Substitutions in a minibinder against a Treponema DUF6884 protein

A glycine lay at the heart of the binding site on the target, a DUF6884 domain-containing protein from Treponema. Having no side chain, it left its backbone open to approach on a helical surface otherwise rich in charged residues. All structures and effects on binding described here were predicted by computer, and none was measured.

Target sequence: MKKIVLISCSKEKEPGKHRAEDLYIGNLYKKELAYAKHVIKPDMIFILSDEYHLLELPAEVARYEVDLKKQTPDEQKAWAQKVLASLKEKTDIEKDEFIILAGETHFRYLKPALKNCSTPLHEKGRIGEQEHWLKEELAKRGIKV

Starting binder sequence: QSLAGLSGPEFRRALRRRLFRYLLRRFREAVAARRAAEGGEATDDEREEDEESFNKVFDYYFD

Computed backbone of the complex, before any changes:
């Protein structure tokens, strides 16, 4: 049984082609990544990408303008099925523990298919509270992002 | 909701958390009132931008 963290992408992206972890530059994203790396310390970290579905941190990718929030529910379901297909290749969706650091648009159609899954940011409130909570958790450990 | 008995760092974190919650609520109320006077509602993107901006300002003054 592995521990797997899925983190949301951000709208804010560097121009050009980058390693996936460096493409996204939003403030919430940066704190999610730092929290995963330094607090959770999982066996695997993946990025939930609106365009590329599931990314490993070192994957080389280019910026894009796709925004899942602006798509229909059917398109969001199709996106989630592509994410799940990739997860089935890389993880055990029945036995592995999934911790999803993402908003409802990204987890709504994923979470029901993952046997052992949690969404800890959802309990904190909206993005303002979520980012603040992450900042405080990182600060307890001397990490500034 | 007592702060008594907290260490210096714990006390400061708890106070900051209470201030954050209070000020964010006031900020949300003010934004909602302004948008209602203008006859509209915020989009999801606008709400996220407002709250990210609020967090930046809060961190500047209270870090």
């Amino acid at each position: 049984m592995k521990k797997i963290v899925l983190i949301s992408c951000s709208k804010e992206k560097e121009p050009g082609k980058h390693r996936a972890e460096d493409l996204y530059i939003g403030n919430l994203y940066k704190k999610e990544l730092a929290y995963a790396k330094h607090v959770i310390k999982p066996d695997m970290i993946f990025i939930l990408s609106d365009e590329y579905h599931l990314l490993e941190l070192p994957a080389e990718v280019a910026r894009y303008e796709v925004d899942l929030k602006k798509q229909t529910p059917d398109e969001q379901k199709a996106w989630a099925q592509k994410v799940l297909a990739s997860l089935k290749e890389k993880t055990d969706i029945e036995k592995d523990e999934f911790i999803i650091l993402a908003g409802e648009t990204h987890f709504r159609y994923l979470k029901p298919a993952l046997k052992n899954c949690s969404t800890p940011l959802h309990e904190k409130g909206r993005i303002g509270e979520q980012e603040h909570w992450l900042k405080e958790e990182l600060a307890k450990r001397g990490i500034k992002v | 909701q007592s702060l008594a008995g907290l260490s210096g760092p714990e006390f400061r974190r708890a106070l900051r958390r209470r201030l954050f919650r209070y000020l964010l609520r006031r900020f949300r109320e003010a934004v909602a009132a302004r948008r209602a006077a203008e006859g509209g509602e915020a989009t999801d993107d606008e709400r996220e931008e407002d709250e990210e901006s609020f967090n930046k300002v809060f961190d500047y003054y209270f870090d």

The glycine was Gly128, flanked by Arg126, Ile127 and Glu129. The 63-residue binder met it with two helices. Helix 1 also reached the target's His132, Glu136 and Lys140, while helix 2 extended from the target's Lys11, Lys69 and Lys70 across to Lys135. Each step was made on the best design so far, called the parent, and compared with it.

Step 1 changed Arg13 to Trp in helix 1, and predicted affinity decreased sharply. Arg13 had rested against the target's Lys140, whereas the variant could not be placed reliably on the target. A rigid indole ring may have fitted poorly where a flexible side chain had lain.

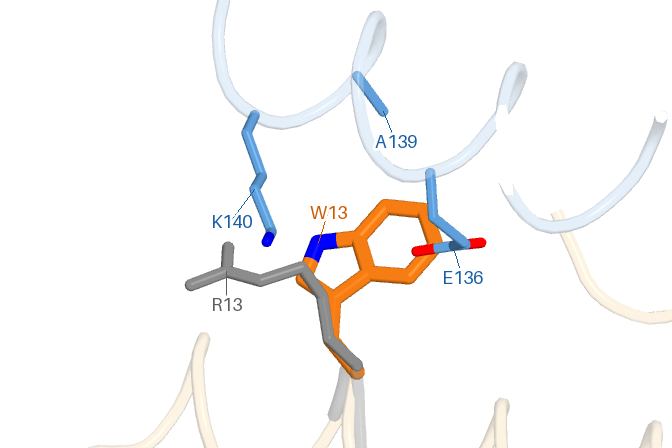
Arg13 to Trp, overlaid on the parent's pose near target Glu136, Ala139 and Lys140, with the old side chain gray, the new one orange and target residues blue. Each close-up shows one of several predicted models, with close polar atoms joined by dashes; a bond that most other predictions lack is treated as absent in the text.

Step 2 combined Arg47 to Phe with Glu52 to Asn, both in helix 2, and ranked far worse. Arg47 had grazed the target's Arg126, and Glu52 had lain against its Ile127, near the like charge of its Glu12. No dependable complex emerged, and the effects of the two substitutions could not be separated.

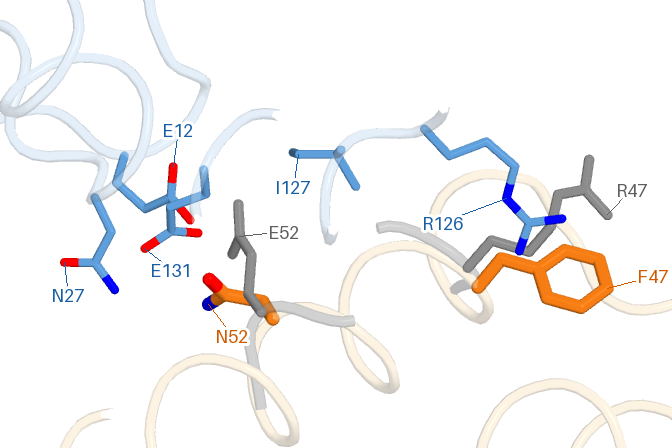
Arg47 to Phe and Glu52 to Asn on the parent's pose, with target Glu12, Arg126 and Ile127.

Step 3 paired Leu24 to Ser in helix 1 with Asp45 to Gln in helix 2, and was far inferior by the score. Leu24 had covered the target's Gly128 and Glu129, while Asp45 had formed salt bridges to its Lys11 and Lys70. The variant's placement was uncertain. Losing either the nonpolar cover or the negative charge could have been responsible.

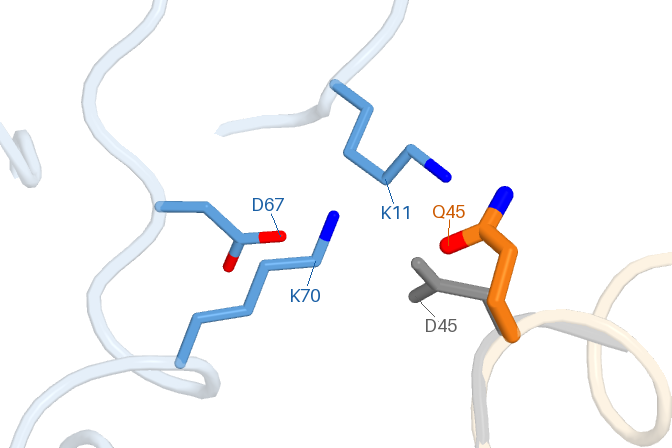
Asp45 to Gln on the parent's pose, with target Lys11, Asp67 and Lys70.

In step 4, Asp44 to Glu and Glu52 to Leu, both in helix 2, increased predicted affinity. Asp44 had lacked a steady partner, and Glu44 only brushed the target's Lys69. Leu52 kept the contact with target Ile127, added one with Glu131 and removed a negative charge near Glu12. Nearby, binder Asn55 gained a hydrogen bond to Glu131, and binder Glu51 stopped packing against Gly128. Leucine plausibly suited the nonpolar Ile127 better, though neither substitution was tested alone. Both were carried forward.

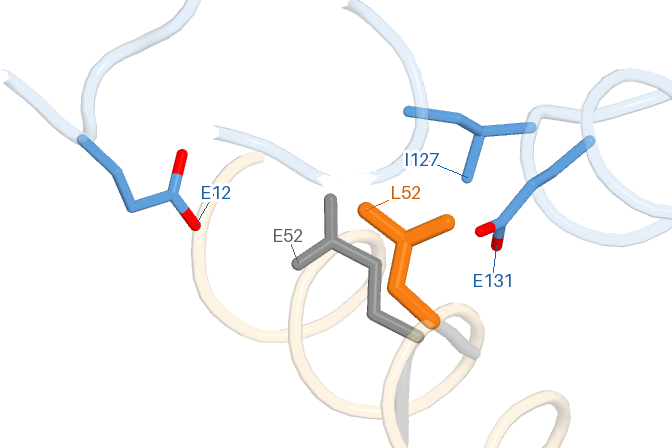
Glu52 to Leu, with target Glu12, Ile127 and Glu131.

Step 5, Arg47 to Tyr with Lys56 to Met in helix 2, left the ranking essentially unchanged. Arg47 had leaned on the target's Arg126 despite their shared charge, and tyrosine merely skimmed it. Position 56 had only a glancing contact with target Asn27 in either form. Binder Arg17 picked up a contact with target Glu136, but no net benefit followed, and the parent stayed.

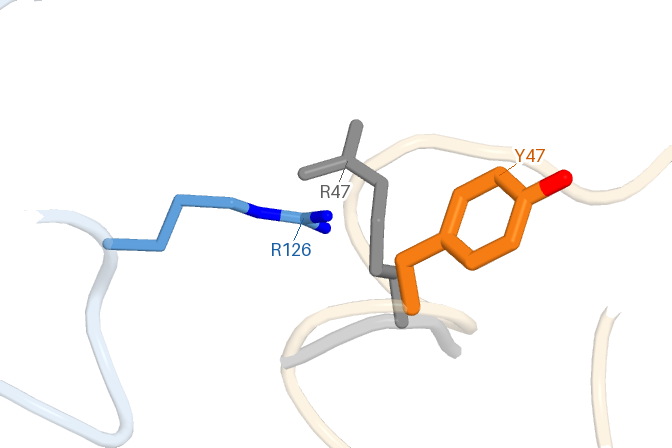
Arg47 to Tyr, with target Arg126.

Step 6 changed Leu24 to Arg and brought a large decrease in predicted affinity. The leucine had sat against the target's Glu129. Arginine might have paired with that acid, but the modelling found no convincing arrangement. Perhaps a long, charged side chain was hard to fit into a region already holding binder Arg28 and target Arg126.

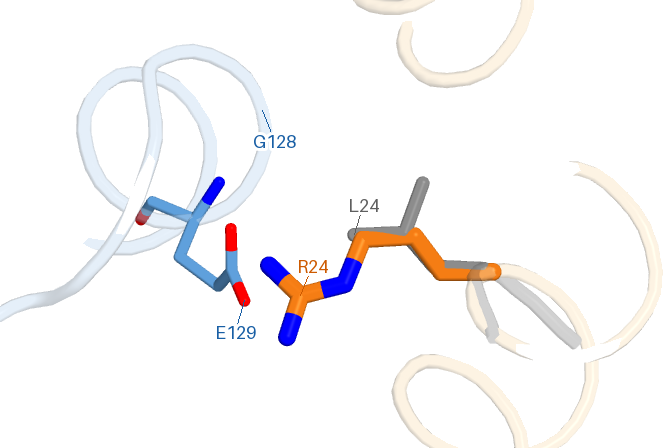
Leu24 to Arg on the parent's pose, with target Gly128 and Glu129.

Step 7 joined Glu51 to Asp with Asn55 to Tyr in helix 2, and ranked far worse. Both original residues had hydrogen-bonded to the backbone of target Gly128, with Glu51 also forming a salt bridge to Arg126 and Asn55 a hydrogen bond to Glu131. The variant had no well-defined position on the target. A bulky ring so near the backbone was a possible cause, but this pair could not establish it.

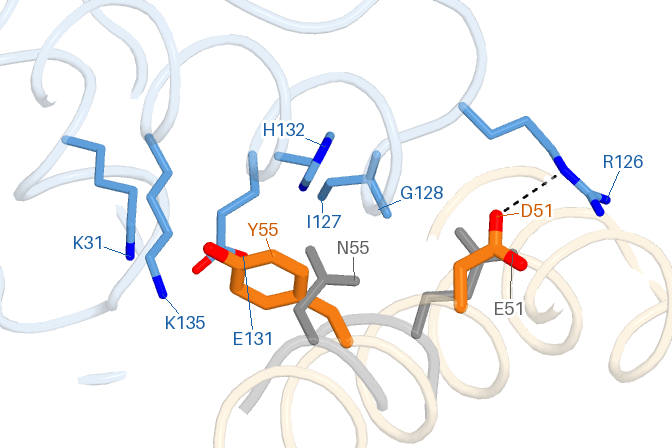
Glu51 to Asp and Asn55 to Tyr, with target Arg126, Ile127, Gly128 and Glu131.

Step 8, Arg17 to Asp in helix 1, was superior by the score. The arginine had held no lasting contact, whereas aspartate formed a hydrogen bond with the target's His132. A carboxylate can accept a hydrogen bond from a histidine ring, which probably explained the gain. This variant became the parent.

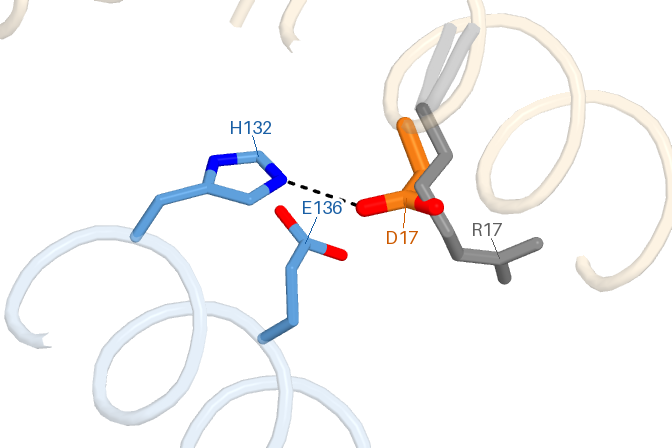
Arg17 to Asp, with target His132 and Glu136.

Step 9 changed Glu48 to Trp in helix 2, and predicted affinity held about level. Glutamate had formed a salt bridge with target Lys69 and touched Ile127. Tryptophan gave up the bridge and lay against the target's Leu28 and Ile127, while binder Glu51 lost its own contact with Ile127. New nonpolar contact apparently offset the losses, and the parent was retained.

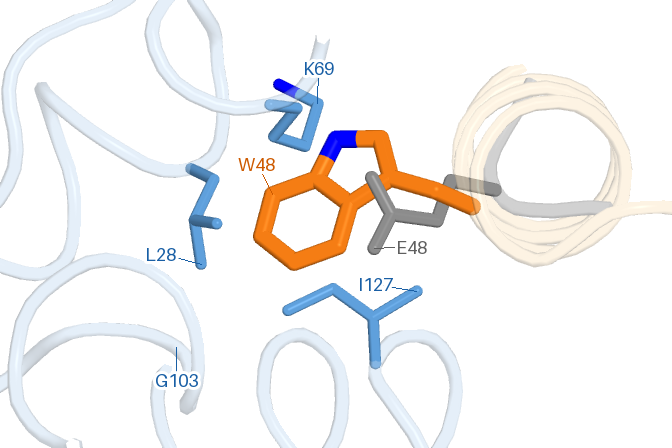
Glu48 to Trp, with target Leu28, Lys69 and Ile127.

Step 10, Glu48 to Phe, ranked far worse. It too removed the charge that had paired with target Lys69, but this time no trustworthy complex was obtained. Since tryptophan had been tolerated, neither lost charge nor added bulk was a sufficient reason, and the contacts left the difference unexplained.

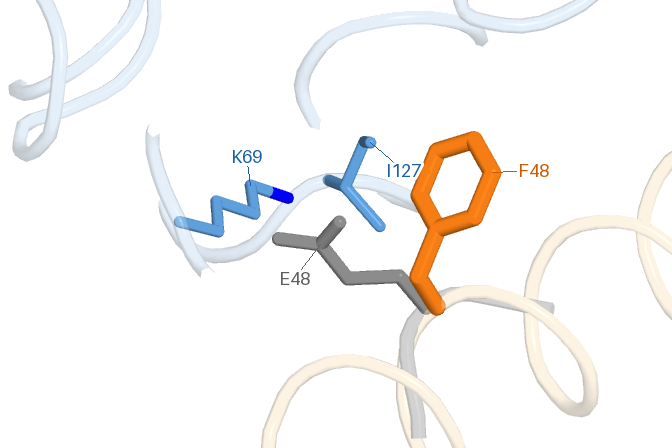
Glu48 to Phe on the parent's pose, with target Lys69 and Ile127.

In step 11, Glu49 to Asp in helix 2 made no appreciable difference to the ranking. Either acid formed a salt bridge with the target's Lys11, whose flexible side chain presumably accommodated both lengths. The parent kept Glu49.

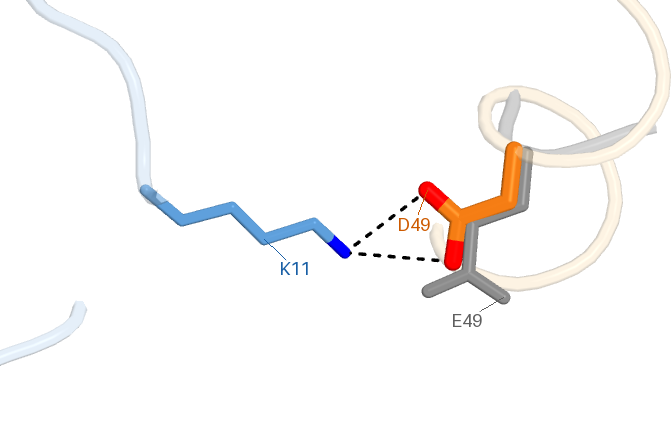
Glu49 to Asp, with target Lys11.

Step 12 changed Ser2 to Pro and ranked about even with the parent. Neither residue, in the loop at the binder's amino terminus, made steady contact with the target. The substitution was not kept.

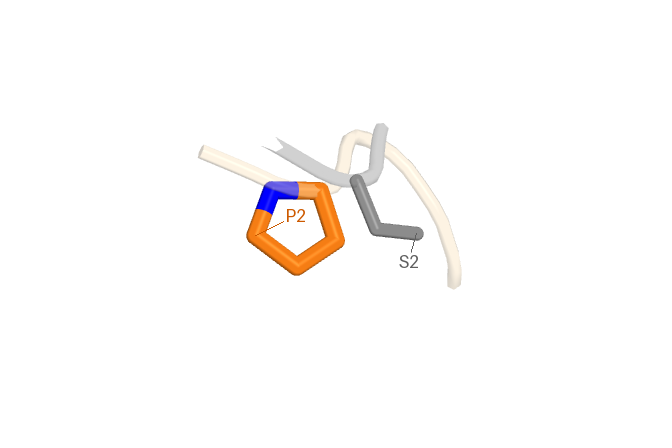
Ser2 to Pro, with no target residue near enough to be drawn.

With step 13, Asn55 to Gly, predicted affinity decreased greatly. Asparagine had fitted against target Gly128 and hydrogen-bonded both to its backbone and to Glu131. Glycine maintained none of these contacts, which likely accounted for the loss, and its flexibility may also have loosened helix 2.

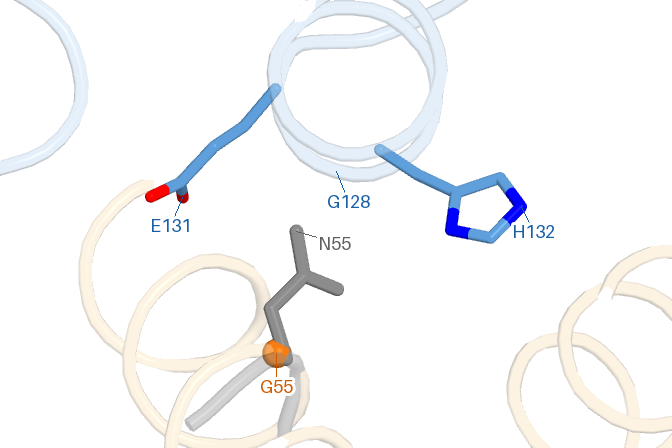
Asn55 to Gly, with target Gly128, Glu131 and His132.

Step 14 changed Asp63 to Phe at the binder's carboxyl terminus and ranked better. Aspartate had formed a salt bridge with target Lys135, whereas the ring lay against both Lys135 and Glu136. Exposed salt bridges are often worth little, and the carbon stems of these charged side chains probably offered a useful nonpolar surface. Phe63 passed into the parent.

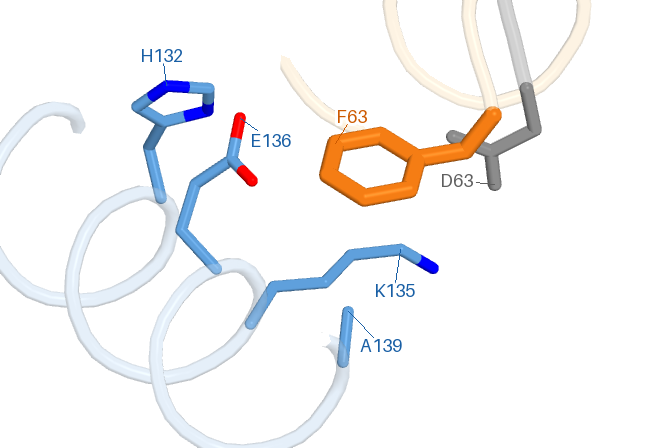
Asp63 to Phe, with target His132, Lys135, Glu136 and Ala139.

Step 15, Asn55 to Ser, was far inferior by the score. Serine preserved the hydrogen bond to the backbone of target Gly128, but lost the close packing there and the bond to Glu131. Binder Asp59 switched its salt bridge from target Lys135 to Lys31, and binder Phe63 spread onto His132 and Ala139. The backbone bond alone seemed insufficient without asparagine's longer amide side chain.

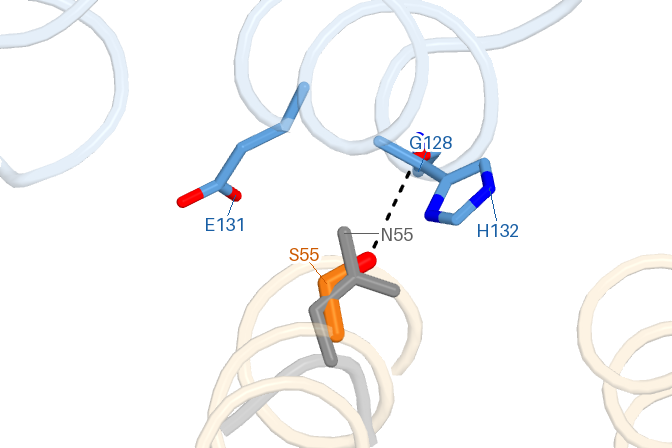
Asn55 to Ser, with target Gly128, Glu131 and His132.

Step 16 combined Glu49 to Val with Glu51 to Val, and predicted affinity decreased steeply. The acids had paired with target Lys11 and Arg126 respectively, and Glu51 had also bonded to the Gly128 backbone. The variant could not be positioned with confidence. Valine's side chain can make none of those bonds and is less suited to a helix, so either substitution could have contributed.

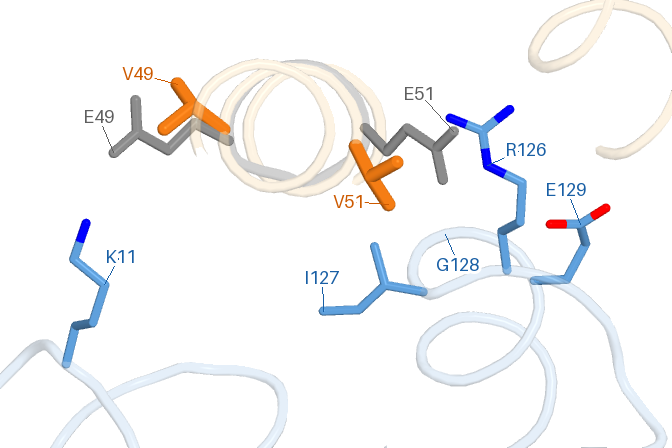
Glu49 to Val and Glu51 to Val on the parent's pose, with target Lys11, Arg126 and Gly128.

Step 17 changed Glu51 to Arg and ranked far worse. A positive charge replaced the acid that had paired with target Arg126, and no reliable binding mode was found. Repulsion and the loss of a hydrogen-bond acceptor for the Gly128 backbone were both reasonable explanations.

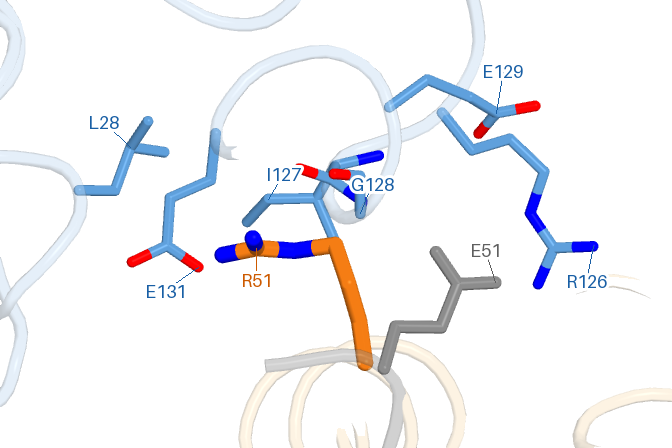
Glu51 to Arg on the parent's pose, with target Arg126, Ile127, Gly128 and Glu129.

Step 18 changed Glu51 to Asp, and predicted affinity increased. Aspartate kept the salt bridge to target Arg126, the contact with Ile127 and the bond to the Gly128 backbone, and now also nestled against Gly128, though it remained near the like charge of Glu129. Binder Phe63 reached target His132 and Ala139, and binder Asp59 lost its bridge to Lys135, but those shifts had also accompanied the decrease in step 15. A closer fit of the shorter acid was therefore the likelier explanation. Asp51 was carried forward, and its result pointed to Tyr55 as the problem in step 7, although the parents differed.

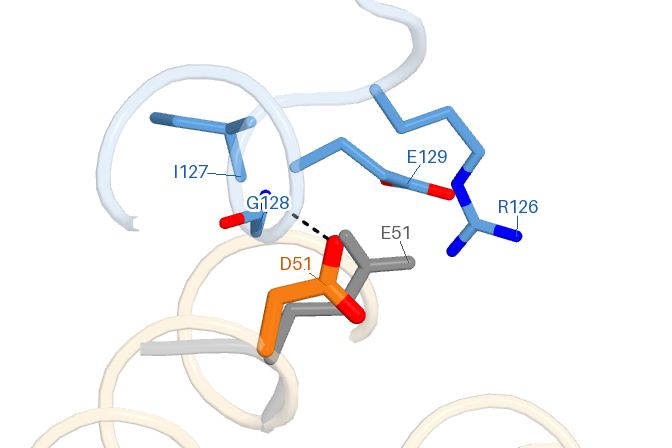
Glu51 to Asp, with target Arg126, Ile127, Gly128 and Glu129.

Step 19 paired Arg47 to Glu with Glu48 to Asp and was comparable to the parent by the score. Glu47 replaced a like charge near target Arg126 and touched that residue without forming a salt bridge. Asp48 retained the bridge to target Lys69 and the contact with Ile127, while binder Leu24 slipped off Gly128. Any gains and losses apparently cancelled, and the parent stood.

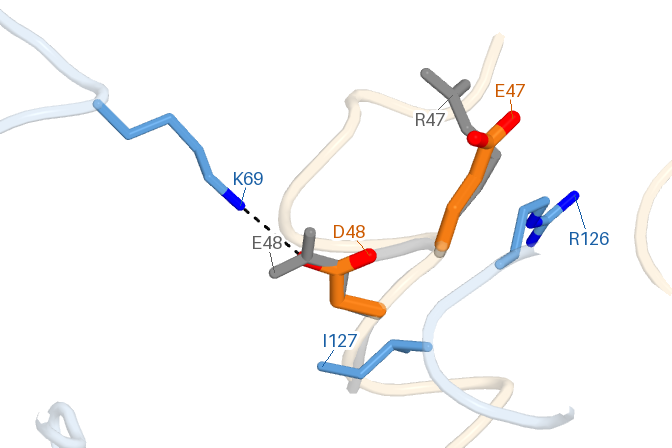
Arg47 to Glu and Glu48 to Asp, with target Lys69, Arg126 and Ile127.

The best design overall was the variant from step 18, carrying Arg17 to Asp, Asp44 to Glu, Glu51 to Asp, Glu52 to Leu and Asp63 to Phe. It ranked far better than the start, and its interface was predicted with confidence.

Final binder sequence: QSLAGLSGPEFRRALRDRLFRYLLRRFREAVAARRAAEGGEATEDEREEDDLSFNKVFDYYFF

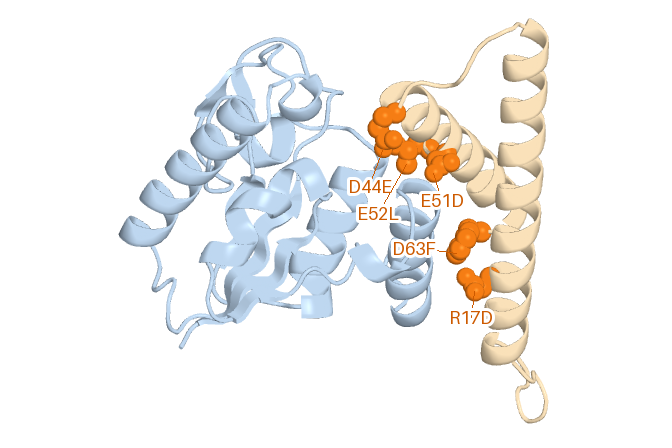
The whole final complex, with the target pale blue, the binder pale orange and side chains that differ from the start as orange spheres.

The predictions favored a binder that met the target's Gly128 backbone with compact polar side chains: an acid at position 51, preferably aspartate, that also paired with Arg126, and asparagine at 55 that also reached Glu131. Around these, the preferred design set nonpolar residues, with Phe20 and Leu24 over Gly128, Leu52 against Ile127 and Phe63 along Lys135 and Glu136. Its Asp17 hydrogen-bonded to target His132, and its acids at 45, 48 and 49 faced the target's lysines.

The predictions disfavored glycine, serine and probably tyrosine at binder position 55, arginine at 24 or 51, tryptophan at 13 and phenylalanine at 48. Positions with little target contact, such as 2 and 56, tolerated the substitutions tried, whereas beside the glycine both the charge and the length of a side chain mattered.